# A minibinder against the chagasin domain of a Catenulispora protein

A tyrosine, offering both an aromatic face and a hydroxyl, lay on a strand beside a proline-rich loop. It marked the binding site on the target, a proteinase inhibitor I42 chagasin domain-containing protein from Catenulispora.

Target sequence: MPSEPHPTTSKPGVPPPPSGPATCLSGTFSVVYPATDNPVRSACVHMGTAVNIELLALRGVTWTPAASSDLSVATVTDEVTPPGTRHDHVTLLRPGTVTFTSASTYNPDPHGPPTRQWTLTLTIVP

Starting binder sequence: QSLFDYLSEKEIREISKDYKKYLSRRYKKDGVDDGPSLETIIDWNKNPENRKRFLNYYYKYLLSQ

The two are predicted to dock like this:
């Protein structure tokens, strides 16, 4: 450790450790979007981690269900709660890298350009 | 296809600026806090089917002024 031990809390302004095999998450990993600060765009998790995505209801738009880039690596079970918050529960099938995407579309014109685009790249390790 | 199939990148950018202004007015009326960036609209309009759909709506809008 570079002379700054942190047994329970970080120094003010110290960011969380970057994703990597030694710092990959286990247990539960949850992402909420939109976020109040920089949104989470990537993460590293161990197999068996409970992964949950919450795409918060936005006025006048609708999120598409989160889509997995590789269904052999991870799948998504989608739920919607009023007033339109989308809950995407991820099932991890094997180690690998997968990207999840969604877009919010303007309700009167759902085939027009998306109002927001969301993405998360997930690295899954044993 | 239509004359709009031959638009240059500069012309697509100018039309996309107008489209963004139009959408911003609609979004504000509907209480939508956030809309697509100009670059998102430009990329959207590079796709011929998206551009064709937009130009048909925008042309009708211009005629209704």
């Amino acid at each position: 450790m570079p002379s700054e031990p942190h047994p329970t809390t970080s120094k003010p302004g110290v960011p969380p450790p970057p994703s990597g095999p030694a710092t990959c998450l286990s247990g539960t990993f949850s992402v909420v979007y939109p976020a109040t600060d920089n949104p989470v765009r990537s993460a590293c998790v161990h197999m068996g981690t409970a992964v949950n995505i919450e795409l918060l209801a936005l006025r006048g738009v609708t999120w598409t269900p989160a889509a997995s880039s590789d269904l052999s690596v991870a799948t998504v079970t989608d739920e919607v709660t009023p007033p339109g918050t989308r809950h995407d529960h991820v099932t991890l099938l094997r180690p690998g890298t997968v990207t999840f995407t969604s877009a919010s579309t303007y309700n009167p014109d759902p085939h027009g350009p998306p109002t927001r685009q969301w993405t998360l790249t997930l690295t899954i390790v044993p | 296809q239509s004359l709009f199939d031959y638009l240059s990148e500069k012309e697509i950018r100018e039309i996309s600026k107008d489209y963004k202004k139009y959408l911003s007015r609609r979004y504000k009326k509907d209480g939508v806090d956030d809309g697509p960036s100009l670059e998102t609209i430009i990329d959207w309009n590079k796709n011929p089917e998206n551009r064709k759909r937009f130009l048909n709506y925008y042309y009708k809008y211009l005629l209704s002024q």

All structures and effects on binding described here came from a model, and none was tested by experiment.

The 65-residue binder surrounded that tyrosine, target Y106, with R26, Y27 and D30 from helix 1 and V32 from the following loop. Binder Y19, P36 and W44 lay against target P113, binder R53 met target H111, and binder D34 formed a salt bridge with target R116. Each mutant was compared with its parent, the best design up to that point.

## W44F and R53K

Together, W44F and R53K were predicted to be damaging. The binder's tryptophan in helix 2 had covered target G112, P113 and P114, while its arginine in helix 3 rested on target H111. Both new side chains offered less flat surface, but the mutant could not be placed reliably, and neither replacement could be singled out.

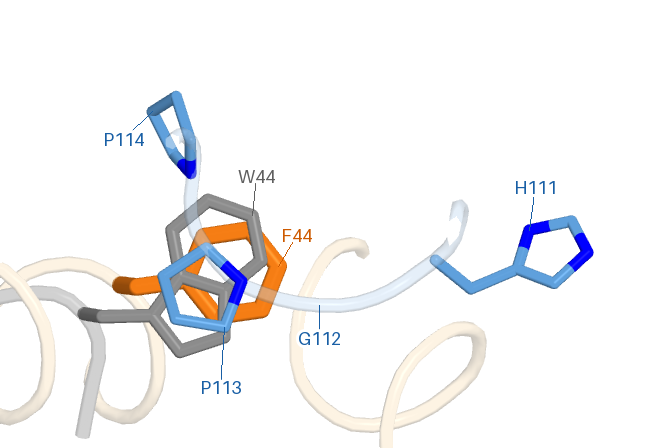
W44F beside target H111, G112, P113 and P114, with the old side chain gray, the new one orange and target residues blue. The close-ups each come from a single predicted structure, whose polar contacts are dashed; only those that persist from model to model count as bonds in the text.

## R26Y

R26Y was predicted to be severely damaging. The arginine had packed against target Y106, and no dependable binding geometry emerged without it. A rigid, neutral ring apparently could not stand in for a flexible, positively charged side chain.

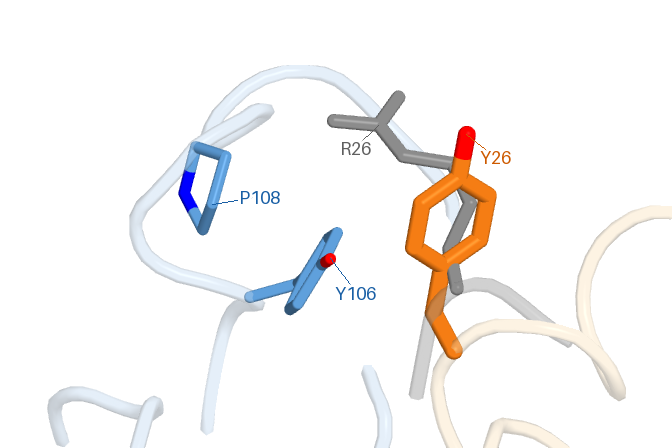
R26Y overlaid on the parent's pose, near target Y106 and P108.

## Y19L and Y27F

The prediction for Y19L with Y27F was a damaging one. In helix 1, Y19 had touched target P113, and Y27 had touched target Y106 and T115. The mutant gave up a ring at the first position and a hydroxyl at the second, and its uncertain placement left their separate costs unknown.

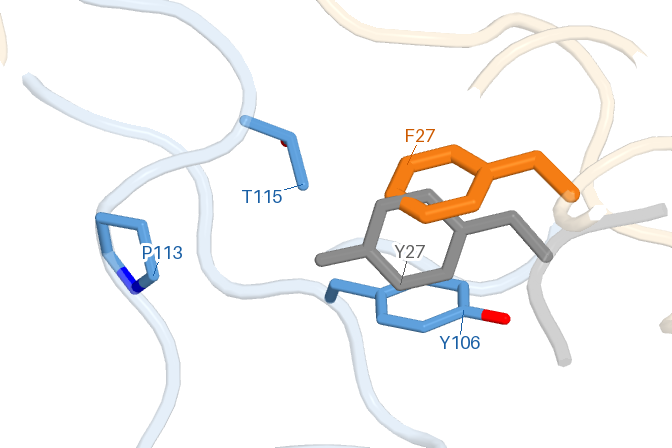
Y27F with target Y106, P113 and T115.

## Y19E

Y19E was predicted to be damaging. Aromatic rings pack well against proline, as Y19 had against target P113, whereas a carboxylate prefers water. That mismatch was a plausible cause, although the model gave no trustworthy complex to inspect.

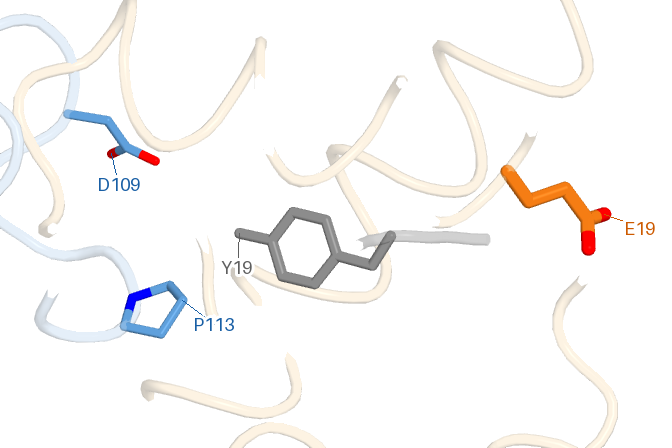
Y19E superimposed on the parent's pose, with target D109 and P113.

## Y19L and R53E

Combining Y19L with R53E was predicted to be highly damaging, and left the binder's position unresolved. It removed the ring on target P113 and reversed the charge beside target H111. The glutamate may have been repelled by nearby target D109, but it was not tested alone.

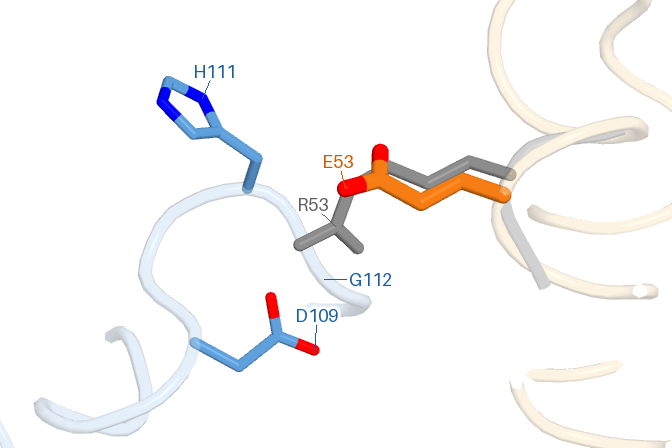
R53E laid onto the parent's pose, beside target D109, H111 and G112.

## G35I and R53E

For G35I with R53E, the predicted effect was severely damaging. The binder's loop glycine had only grazed target T115, and a branched residue could have restricted the backbone there. No reliable complex was obtained. The recurrence of a large loss cast suspicion on R53E, beside target H111, without isolating it.

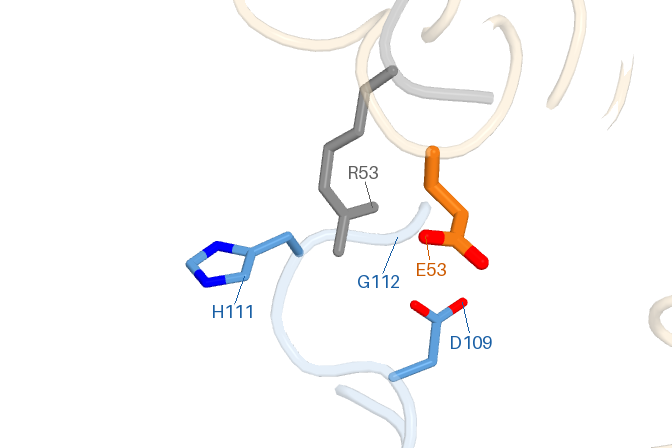
R53E near target D109, H111 and G112.

## V32L and W44F

V32L and W44F were jointly predicted to be damaging. The valine had nestled against target G60, V61 and Y106, and the tryptophan had spanned target G112 to P114. Lengthening one and shrinking the other may have spoiled either fit; the mutant's contacts could not be established.

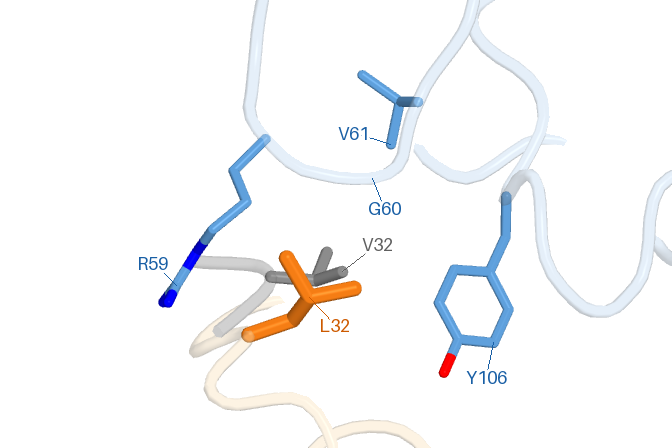
V32L among target R59, G60, V61 and Y106.

## R26F and V32A

The pairing of R26F with V32A was predicted to be strongly damaging. Both original side chains had flanked target Y106. Phenylalanine removed a charge on one side and alanine removed packing surface on the other, and the model found no convincing arrangement.

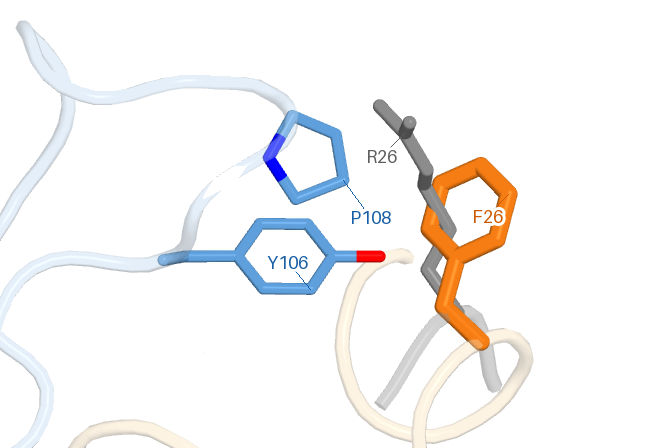
R26F overlaid on the parent's pose, with target Y106 and P108.

## R26F

By itself, R26F was predicted to be severely damaging, so a large loss did not require V32A. The binder again lacked a reliable placement. With tyrosine faring similarly, the position beside target Y106 seemed to need arginine's charge or flexibility more than another aromatic ring.

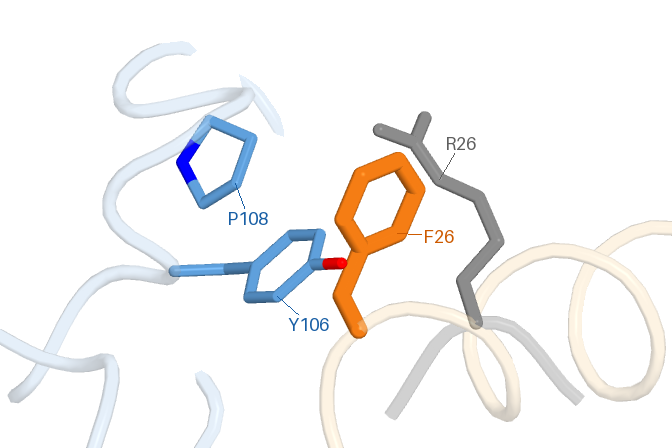
R26F alone, superimposed on the parent's pose near target Y106 and P108.

## D30S

D30S was predicted to be highly damaging. The aspartate had both packed against target Y106 and hydrogen-bonded to it. Serine, shorter and uncharged, probably made a poorer partner for the tyrosine, though the mutant's geometry was too uncertain to confirm this.

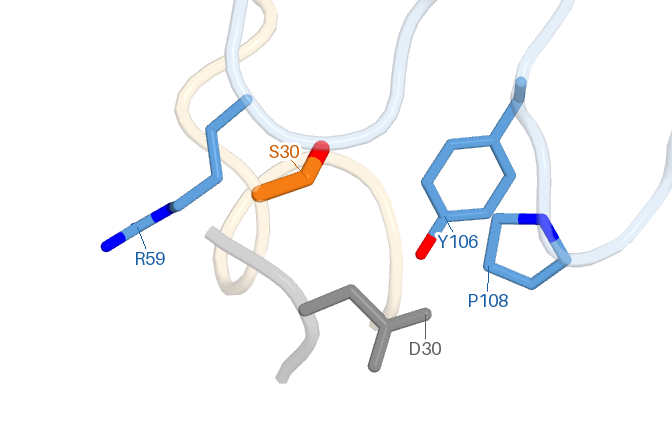
D30S with target R59, Y106 and P108.

## V32I

The model predicted V32I to be damaging and could not settle on a binding mode. Isoleucine added just one methylene to the valine lying against target G60, V61 and Y106, suggesting that this spot had little spare room.

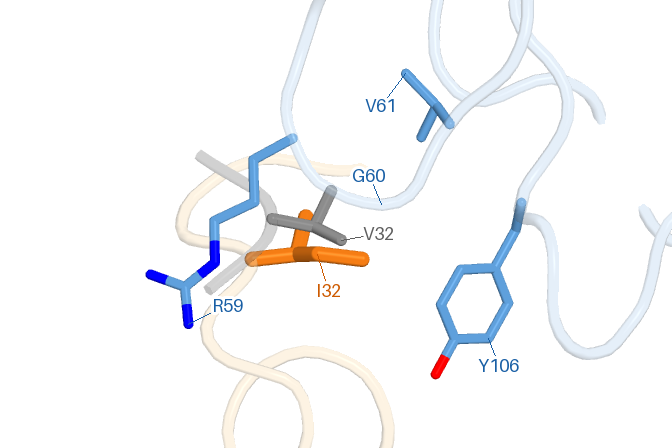
V32I beside target R59, G60, V61 and Y106.

## D30L and V32Y

D30L with V32Y was predicted to be strongly damaging. Leucine could not keep the aspartate's hydrogen bond to target Y106, and tyrosine was far bulkier than the valine beside target G60 and V61. Either could have explained the absence of a well-defined complex.

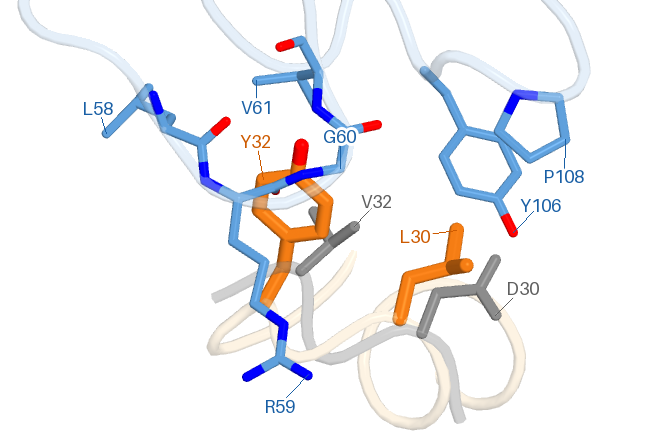
D30L and V32Y laid onto the parent's pose, with target L58, R59, G60, V61, Y106 and P108.

## S24K and G35Y

S24K with G35Y was predicted to be advantageous, and this mutant became the parent. Position 24 in helix 1 made no lasting target contact with either side chain, and Y35, like the glycine, only brushed target T115. Elsewhere, binder P36 and T40 gained packing on target P114, while binder V32 lost target V61. The benefit may have come indirectly, from a reseated loop, and could not be assigned to either replacement.

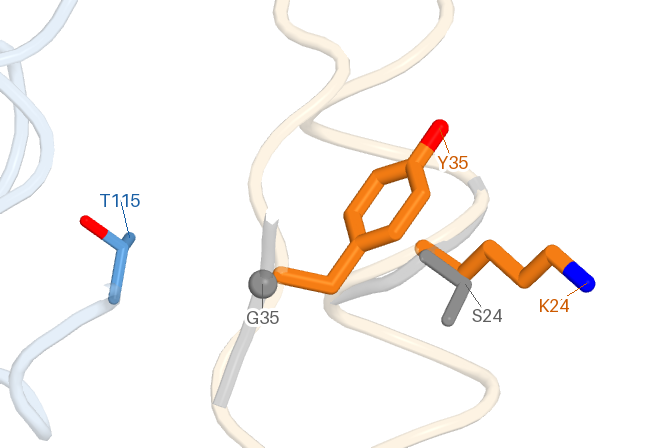
G35Y and S24K, with target T115.

## Y19F

Y19F was predicted to be advantageous and was carried forward. Phenylalanine packed on target P113 just as tyrosine had, so the contacts did not explain the gain. Possibly the ring did the useful work, while the hydroxyl was awkward to accommodate.

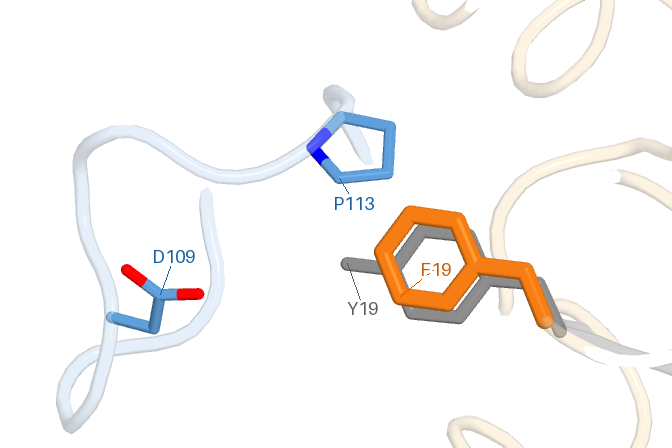
Y19F near target D109 and P113.

## D34E and N45L

Together, D34E and N45L were predicted to be strongly advantageous, and both entered the parent. The loop aspartate had packed on target T115 and paired with target R116. The longer glutamate kept these interactions and also reached target L58 and V61. Position 45 in helix 2 stayed out of steady contact.

Target D109 also changed partners, losing a salt bridge to binder R53 while gaining one to binder R26, along with packing and a hydrogen bond from binder Y58. Glutamate's reach offered the more direct explanation, but a contribution from L45 could not be excluded.

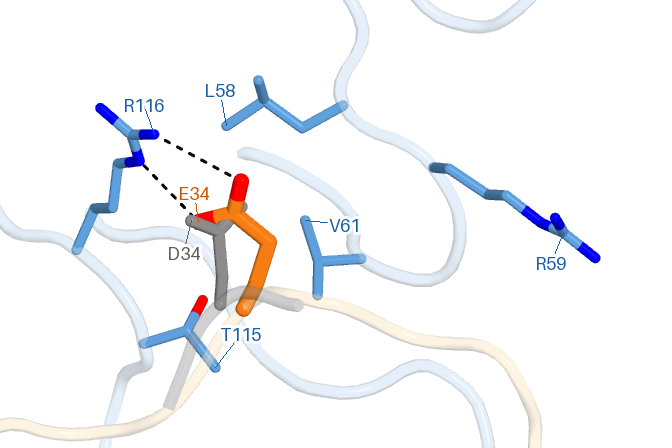
D34E with target L58, R59, V61, T115 and R116.

## P36Y

P36Y was predicted to be severely damaging. The proline had lain against target P113, P114 and T115; tyrosine kept the latter two but lost P113. Binder Y27 gained contact with target D109, and binder Y35 with target T115. However, binder R26 lost its salt bridge, and binder V32 and E34 left target G60 and V61, respectively. Proline's compact, rigid ring had probably held the loop in register.

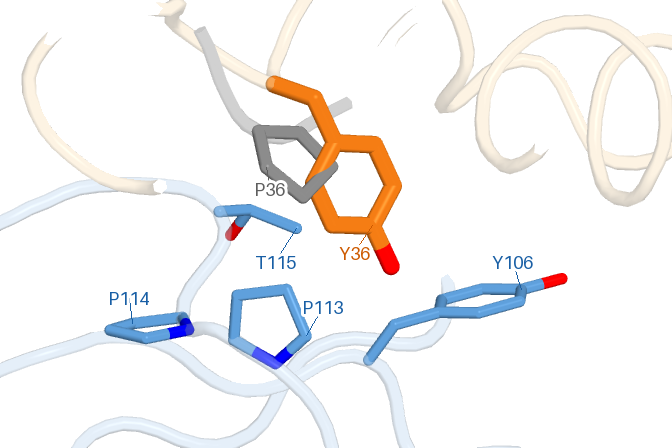
P36Y beside target Y106, P113, P114 and T115.

## Y27H and I41F

The predicted effect of Y27H with I41F was damaging. The smaller histidine retained target Y106 but no longer reached T115. In helix 2, F41 touched target P113 as isoleucine had, yet binder F19 and L23 lost that proline, perhaps crowded out. Binder Y58 also lost its hydrogen bond to target D109. New contacts from binder T40 and W44, including a hydrogen bond from W44 to the target G112 backbone, evidently did not compensate.

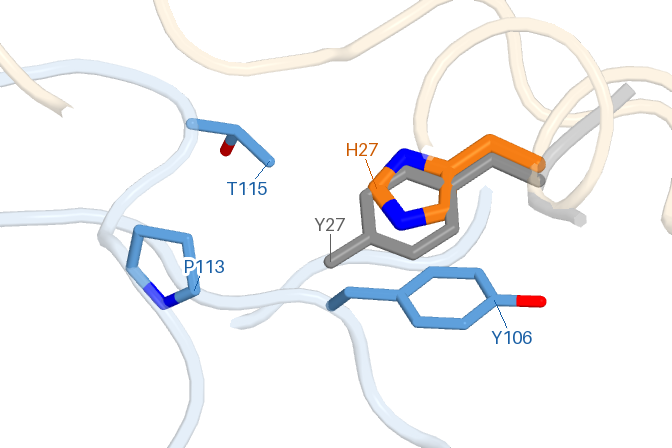
Y27H with target Y106, P113 and T115.

## F19Y and I41F

F19Y with I41F was predicted to be highly damaging. F41 again kept contact with target P113, while the restored Y19 made no steady contact and binder L23 lost the proline. Binder Y58 parted from target D109, despite gains by binder W44 on the target loop and binder E34 on target R116. The repeated pattern suggested that F41 displaced helix 1, although I41F was never examined alone.

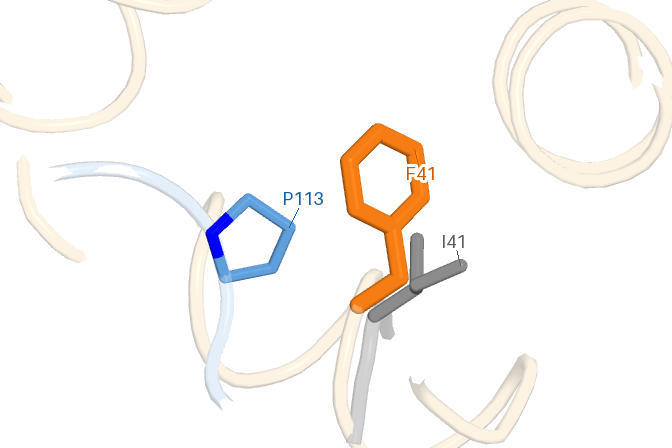
I41F beside target P113.

## What the target favored

The best design carried Y19F, S24K, D34E, G35Y and N45L. It was predicted to be strongly advantageous relative to the start, with a confidently modelled interface.

Final binder sequence: QSLFDYLSEKEIREISKDFKKYLKRRYKKDGVDEYPSLETIIDWLKNPENRKRFLNYYYKYLLSQ

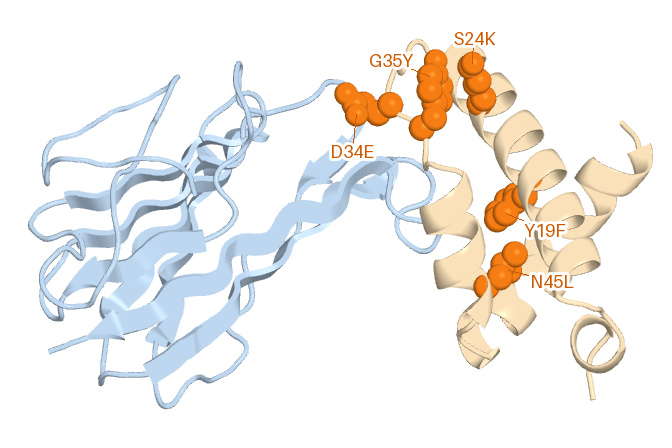
The final complex, with the target pale blue, the binder pale orange and side chains differing from the start shown as orange spheres.

Around target Y106, the predictions favored binder arginine at 26, tyrosine at 27, a hydrogen-bonding aspartate at 30 and a compact valine at 32. Around target P113, they favored a close-fitting nonpolar cluster of binder F19, L23, P36, I41 and W44, although several members were never varied alone.

Polar contacts bordered these patches. Binder E34 paired with target R116 while reaching L58 and V61, binder R26 and Y58 engaged target D109, binder T40 hydrogen-bonded to target Q117, and binder R53 rested on target H111.

The predictions argued against aromatic rings at binder positions 26 and 36, an acid at 19, loss of the carboxylate at 30 and extra bulk at 32. On the weaker evidence of paired replacements, they also disfavored phenylalanine at 41 or 44 and a negative charge at 53.